A nanobody against a DUF6916 protein, step by step

The starting design is a nanobody modelled against a DUF6916 domain-containing protein from Nitrospirillum amazonense. All structures and outcomes here come from computation, and none has been checked in the laboratory.

Target sequence: MLGELKAEHFLPLIDQDFTVTYPDYQETLKLYEIEHGKKSVAPGRFRDPFSLFFNGSDPERVLNQQIHPVTHPTLGTLEIFLVPLGRNENGTFYYQAVFS

Starting nanobody: DVQLVESGGGLVQPGGSLRLSCAASGRTLSNFVNGWFRQAPGKEREFVVAILTSGFTVDAVSLEGRFTISRDNAKNTVYLQINSLRPEDTAVYYCASQRNAPGGFFLSPSGYDYWGQGTLVTVSS

Numbering runs sequentially along each chain, without an antibody numbering scheme. The binder's CDR2 loop lies across the target's strands: L52 meets target V62, S54 meets target Q65, and F56 covers a patch formed by target V62, P84, L85, G86 and F93. Binder V58, D59 and framework V61 gather around target R87. The CDR3 loop runs alongside the target, with binder G103, F105 and L107 forming backbone hydrogen bonds to target N64, V62 and E60, respectively.

Each step makes substitutions in the working design, the best nanobody so far, and is compared with it.

1. What happens with L to K at position 52 and S to Y at position 108? L52 rests against target V62, while S108 only grazes target E60. Prediction: computed binding goes down sharply, and the model cannot place the binder reliably. A charged lysine may be a poor neighbor for valine, though the bulky tyrosine could also be responsible.

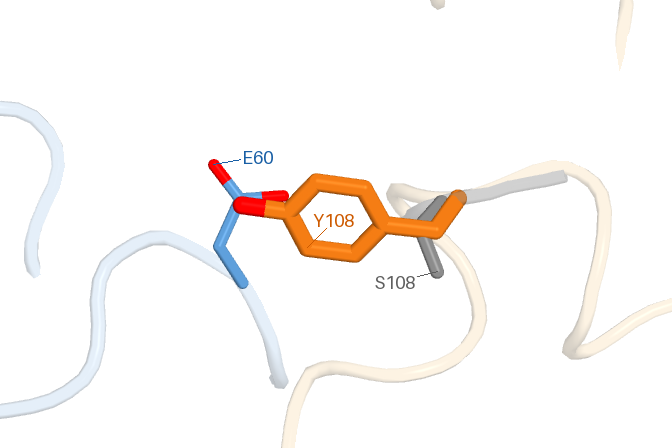
S to Y at position 108 near target E60, with the variant laid onto the earlier design's pose; close-ups show old side chains gray, new ones orange and target residues blue. Only one of the repeated predictions is pictured each time, with dashes for its possible hydrogen bonds; some don't hold up in repeat predictions, and the text doesn't count them.

2. How about S to L at position 54 with F to W at position 56? S54 touches target Q65, and F56 covers the patch around target P84. Prediction: there is a large drop in computed binding, with no dependable pose. Both side chains grow, so crowding is plausible.

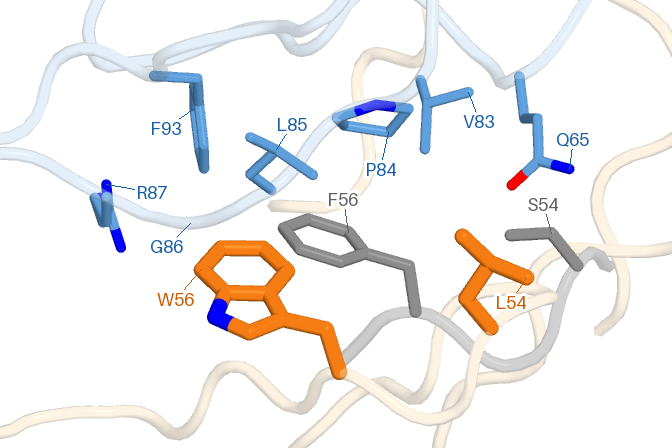
F to W at position 56 and S to L at position 54, with target Q65, P84, L85 and F93.

3. What follows from F to L at position 56 and S to A at position 108? F56 spans target V62 to F93, and S108 skims target E60. Prediction: computed binding goes down. A108 still skims E60, but L56 keeps only target P84 and L85, losing V62, G86 and F93. Leucine seems too small to replace the flat ring.

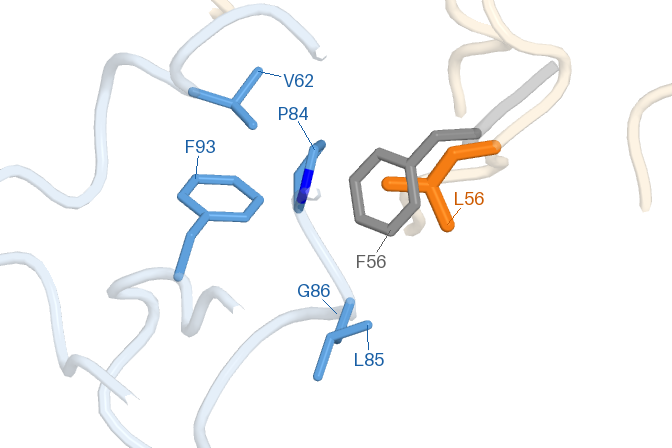
F to L at position 56, with target V62, P84, L85, G86 and F93.

4. What do S to N at position 54 and G to S at position 103 do? S54 sits against target Q65, and the G103 backbone hydrogen-bonds to target Y25 and N64. Prediction: computed binding falls steeply, leaving the pose uncertain. Glycine allows backbone angles that other residues resist, which this loop may need.

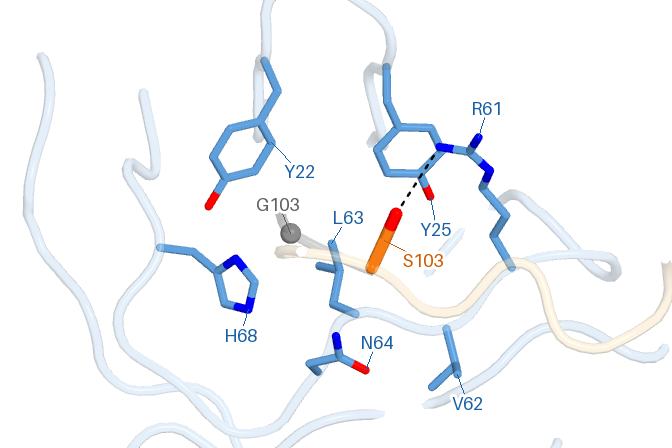
G to S at position 103, with target Y22, Y25, R61 and N64.

5. What if S to N at position 54 comes with G to A at position 111? S54 contacts target Q65, whereas G111 has no lasting partner. Prediction: down goes computed binding, without a trustworthy pose. Asparagine is shared with the previous step, which makes it a suspect, but alanine could also disturb CDR3.

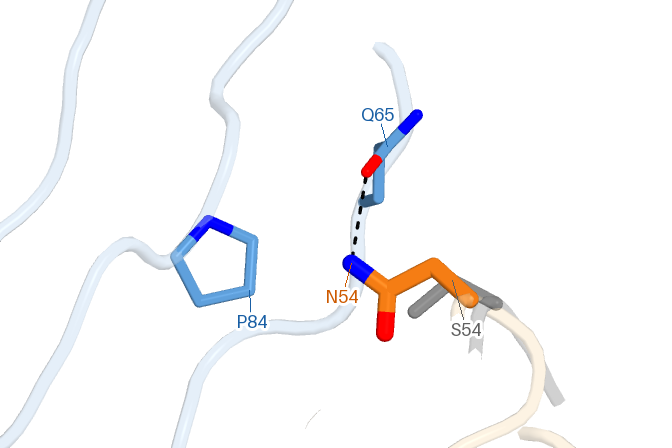
S to N at position 54, with target Q65 and P84.

6. How does the design respond to F to M at position 56 and V to I at position 58? F56 lies on the target's P84 patch, and V58 touches target R87 and F93. Prediction: computed binding goes down, and no clear placement emerges. Both replacements are hydrophobic, so shape probably matters as well as oiliness.

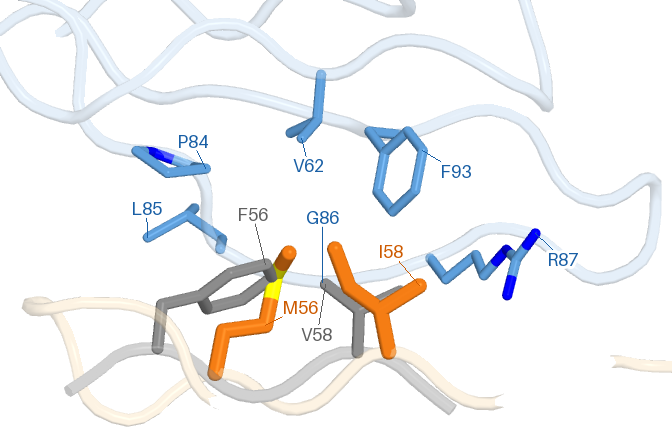
F to M at position 56 and V to I at position 58, with target P84, R87 and F93.

7. What comes of F to H at position 56 and F to L at position 105? F56 covers the same patch, while F105 pairs its backbone with target V62 and leans on target N64. Prediction: computed binding drops a long way, and the pose is unresolved. Histidine keeps a ring but may be too polar for the patch; leucine's share is unknown.

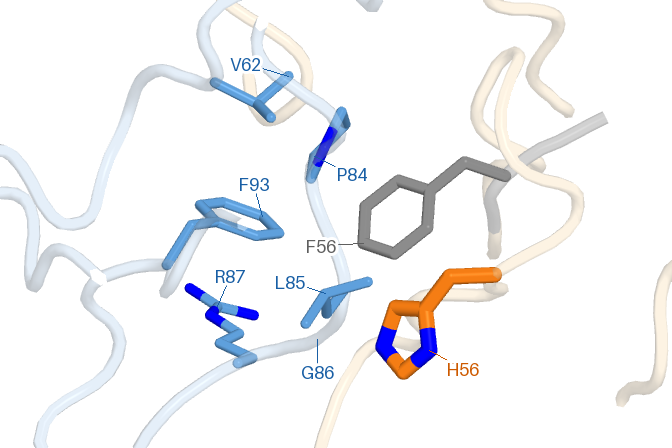
F to H at position 56, with target V62, P84, L85 and F93.

8. What about A to L at position 101 and F to V at position 105? The A101 backbone bonds to target N64, and F105 touches N64 and pairs with target V62. Prediction: computed binding goes up, and this becomes the working design. Both backbone bonds survive, although position 105 stops leaning on N64 and binder G103 and G104 lose their bonds to target Y25. The contacts do not explain the gain. Valine's preference for extended backbones might help, but neither substitution is tested alone.

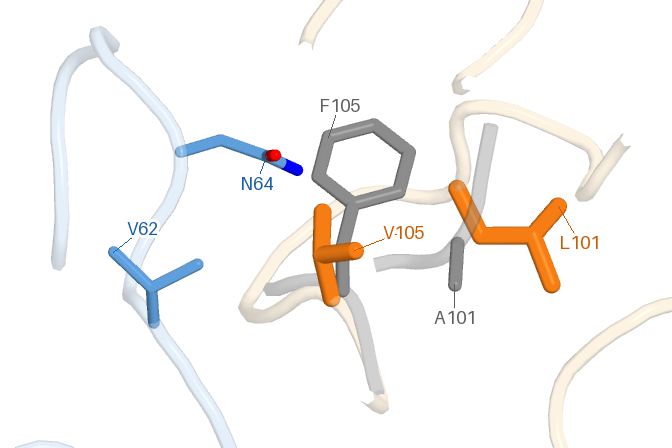
F to V at position 105 and A to L at position 101, with target V62 and N64.

9. What is the effect of L to Q at position 52 and G to R at position 103? L52 touches target V62, and the G103 backbone bonds to target N64. Prediction: computed binding goes down. Q52 hydrogen-bonds to target L63 and N64, while R103 reaches target Y22 and Y25 and forms a salt bridge with target D24. However, R103 gives up N64 and brings its positive charge near target R61, and binder F56 loses target F93. These costs appear to outweigh the new polar contacts.

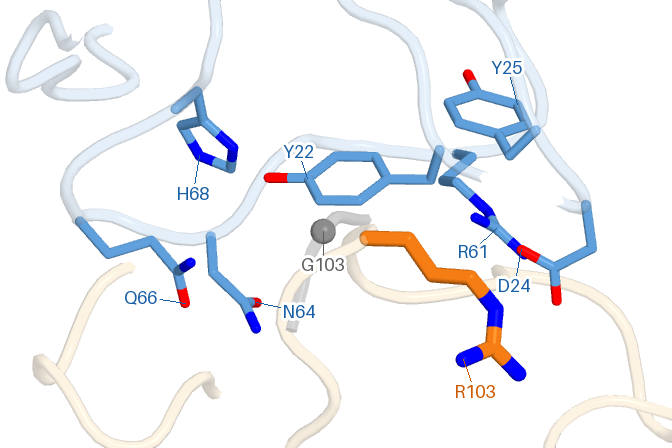
G to R at position 103, with target Y22, D24, Y25, R61 and N64.

10. What results from F to R at position 106 and L to R at position 107? F106 rests on target R61; L107 pairs with the target E60 backbone and nestles against E60 and F93. Prediction: a steep fall in computed binding, with no reliable pose. Although E60 is acidic, arginines here may be repelled by target R61 and sacrifice hydrophobic contact.

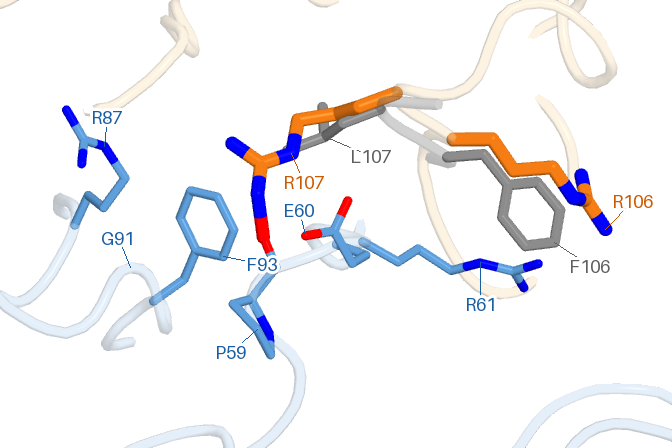
L to R at position 107 and F to R at position 106, with target E60, R61 and F93.

11. How do L to G at position 107 and S to M at position 108 fare? L107 sits against target E60 and F93, while S108 has no persistent contact. Prediction: computed binding goes far down, and the model settles on no pose. Glycine removes the side chain facing F93 and probably loosens the backbone.

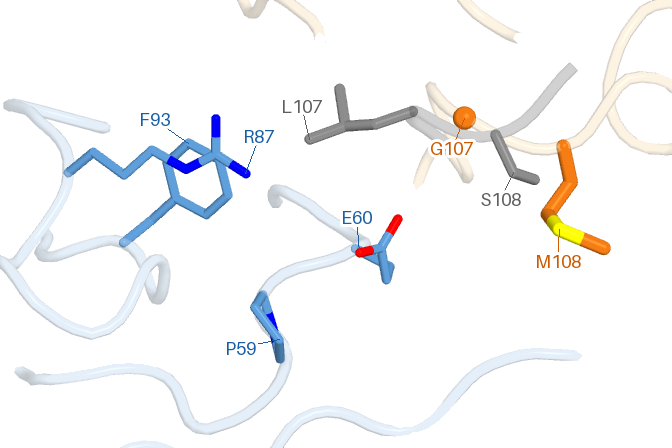
L to G at position 107 and S to M at position 108, with target E60 and F93.

12. What happens with F to Y at position 56 and L to H at position 107? F56 and L107 both touch target F93, alongside their other partners. Prediction: computed binding again declines sharply, with the placement in doubt. Each substitution adds polarity near F93, which may be costly to bury.

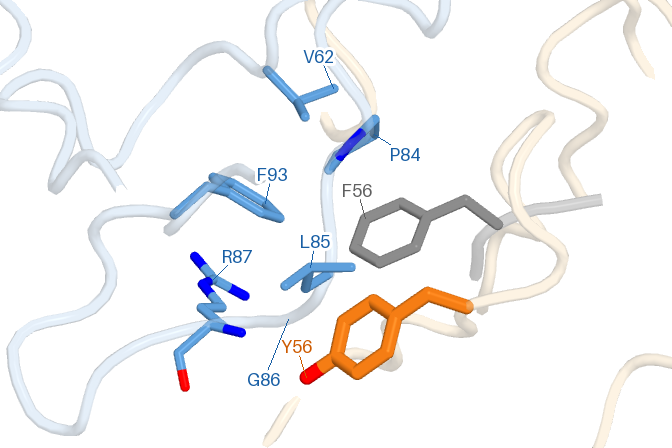
F to Y at position 56, with target V62, P84, G86 and F93.

13. And S to N at position 54 with L to S at position 101? S54 touches target Q65, and the L101 backbone bonds to target N64. Prediction: computed binding goes down substantially. N54 gains a hydrogen bond to Q65 and S101 keeps its bond, while binder G103 loses one to N64. These small changes hardly explain so large a drop, though every variant carrying N54 has fallen.

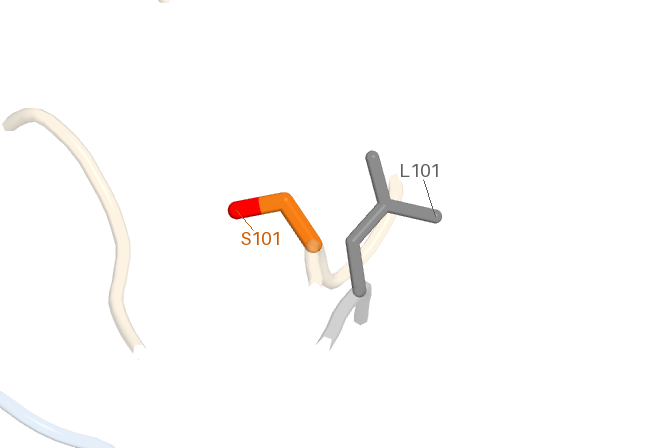
L to S at position 101, with no target residue close enough to be drawn.

14. What do S to G at position 54 and G to N at position 104 bring? S54 meets target Q65, and G104 only brushes target Y25, V62, L63 and N64. Prediction: computed binding goes down. G54 nearly loses Q65, while N104 bonds to the V62 backbone and to N64. Binder P102 takes over the N64 backbone pairing from G103, and binder V61 leaves target R87. The rearranged loop may fit less well.

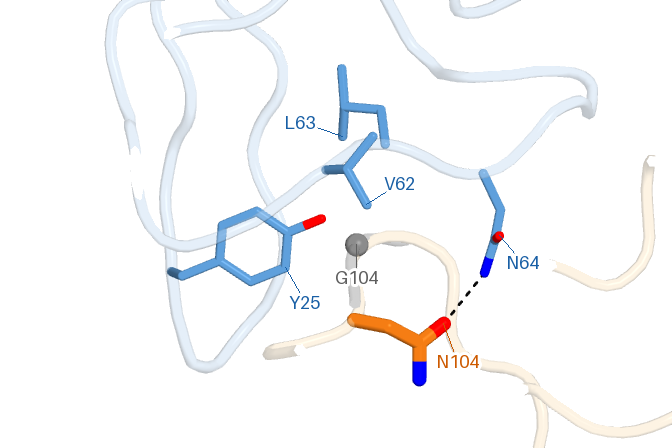
G to N at position 104, with target Y25, V62, L63 and N64.

15. What about F to Y at position 56 with L to F at position 107? F56 covers the target's P84 patch, and L107 touches target E60 and F93. Prediction: the loss of computed binding is large, with no credible pose. Tyrosine's hydroxyl may not fit, or phenylalanine may crowd leucine's place.

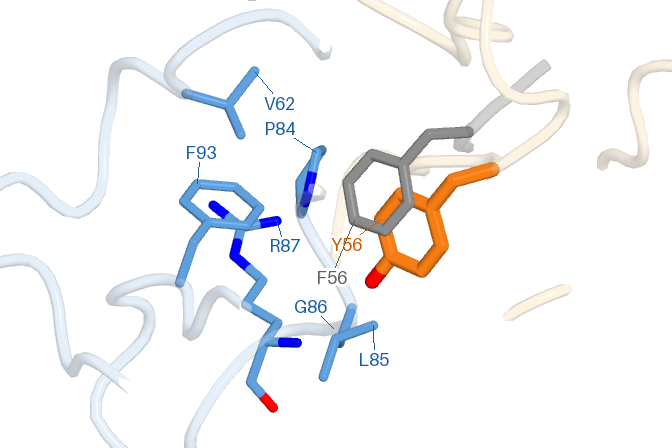
F to Y at position 56, with target P84, L85, G86 and F93.

16. What follows G to H at position 104 and F to W at position 106? G104 makes only glancing contact around target Y25 and L63, and F106 lies on target R61. Prediction: computed binding goes up, and both substitutions join the working design. H104 fits against target Y25, R61 and L63 and hydrogen-bonds to R61, while W106 touches both E60 and R61. Binder P102 and V105 gain contact with target Y22 and V62, respectively, though binder L101 and G103 each lose a bond to target N64. The rings probably fill unused space around the arginine.

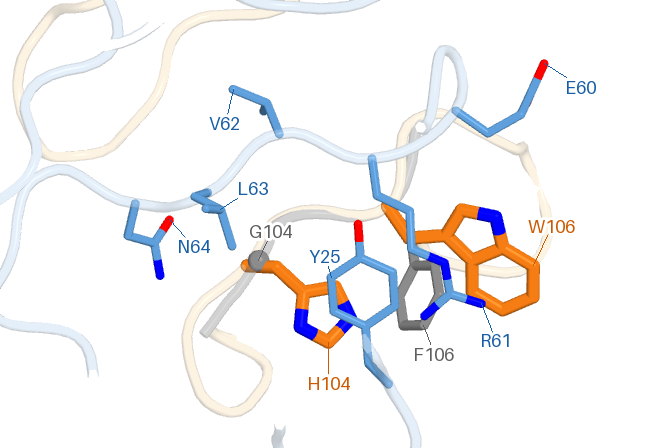
G to H at position 104 and F to W at position 106, with target Y25, E60, R61 and L63.

17. How about G to I at position 103 and V to F at position 105? G103 pairs with the target N64 backbone, and V105 both pairs with and touches target V62. Prediction: computed binding goes down, and the pose shifts. I103 meets target Y22, Y25 and R61, and F105 moves to target E60 and R61. Binder P102 and H104 inherit the pairings with N64 and V62, and binder L107 loses its bond to E60. The loop seems to have slipped by one residue.

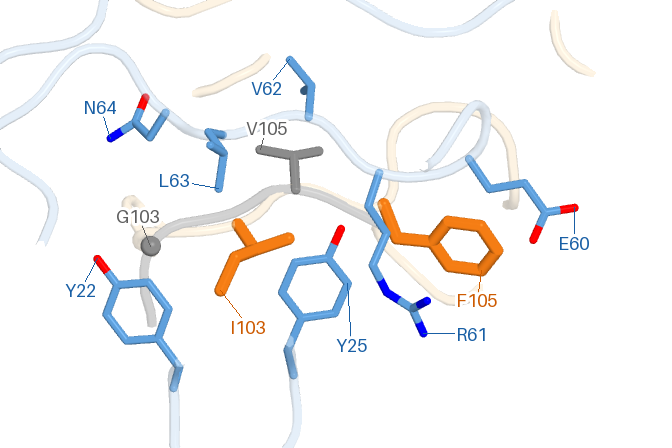
G to I at position 103 and V to F at position 105, with target Y25, R61, V62 and N64.

18. What comes of H to G at position 104 and V to L at position 105? H104 touches target Y25, R61 and L63, and V105 pairs with target V62. Prediction: computed binding goes down heavily, with a similar shift. G104 now pairs with V62, L105 lies against target E60 and R61, and binder L107 loses its E60 bond. Losing the histidine ring, the valine or both probably lets the loop slide.

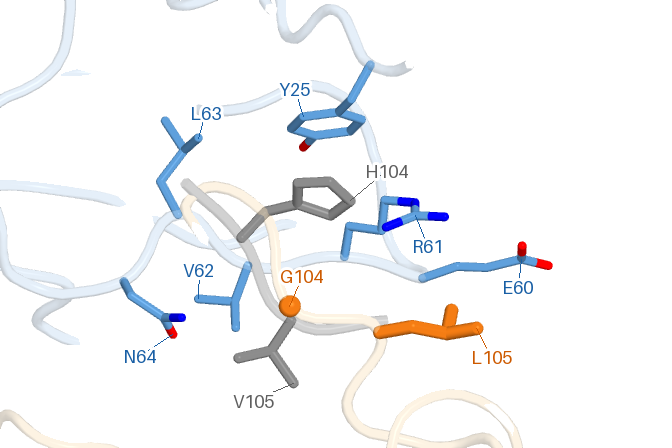
H to G at position 104 and V to L at position 105, with target Y25, E60, R61 and V62.

19. What happens with N to P at position 100 and Y to F at position 112? Neither residue keeps steady contact with the target. Prediction: computed binding goes up, and the working design takes both. The new residues make no lasting contact either, so the interface offers no explanation. Proline might stiffen CDR3 in a suitable shape, but the two effects are not separated.

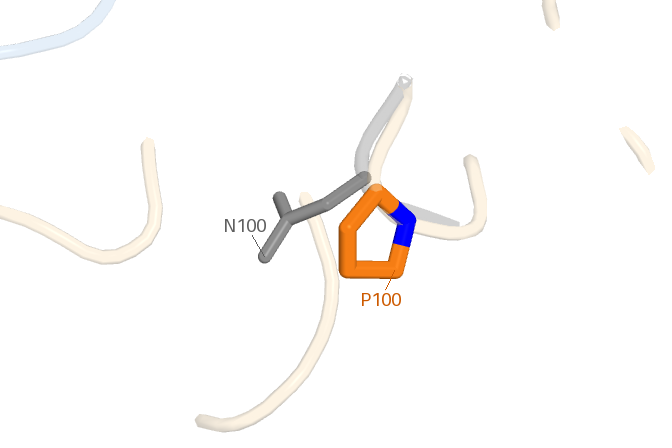
N to P at position 100, with no target residue close enough to be drawn.

The best design overall comes from step 19 and carries P100, L101, H104, V105, W106 and F112, all in CDR3. Its computed binding is far above that of the start, and its interface is modelled with confidence.

Final nanobody: DVQLVESGGGLVQPGGSLRLSCAASGRTLSNFVNGWFRQAPGKEREFVVAILTSGFTVDAVSLEGRFTISRDNAKNTVYLQINSLRPEDTAVYYCASQRPLPGHVWLSPSGFDYWGQGTLVTVSS

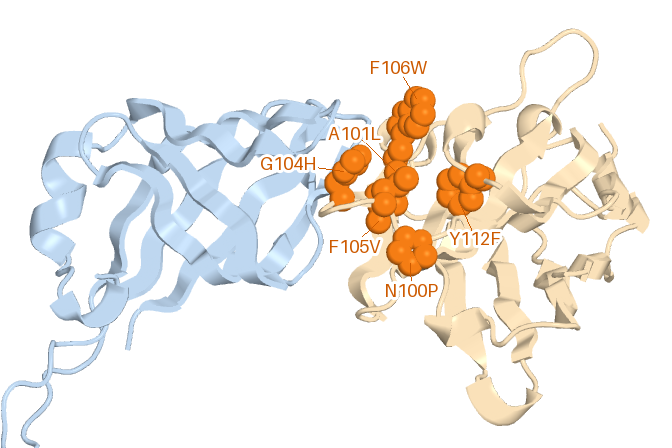
The whole final complex, with the target pale blue, the binder pale orange and side chains that differ from the start as orange spheres.

For this target, the predictions favor a CDR3 whose backbone stays aligned with target N64, V62 and E60 through binder positions 103, 105 and 107. That goes with glycine at 103, compact valine at 105 and leucine at 107, against target F93. Around target R61 they favor rings, with histidine at 104 and tryptophan at 106. In CDR2 they favor phenylalanine at 56 on the target's P84 patch, flanked by leucine at 52, small serine at 54 and valine at 58, with binder D59 and V61 holding target R87.

They argue against positive charges near target R61, polar or reshaped side chains near target F93, and new contacts that displace the backbone pairing. Because substitutions always come in pairs, each single-position preference remains an inference.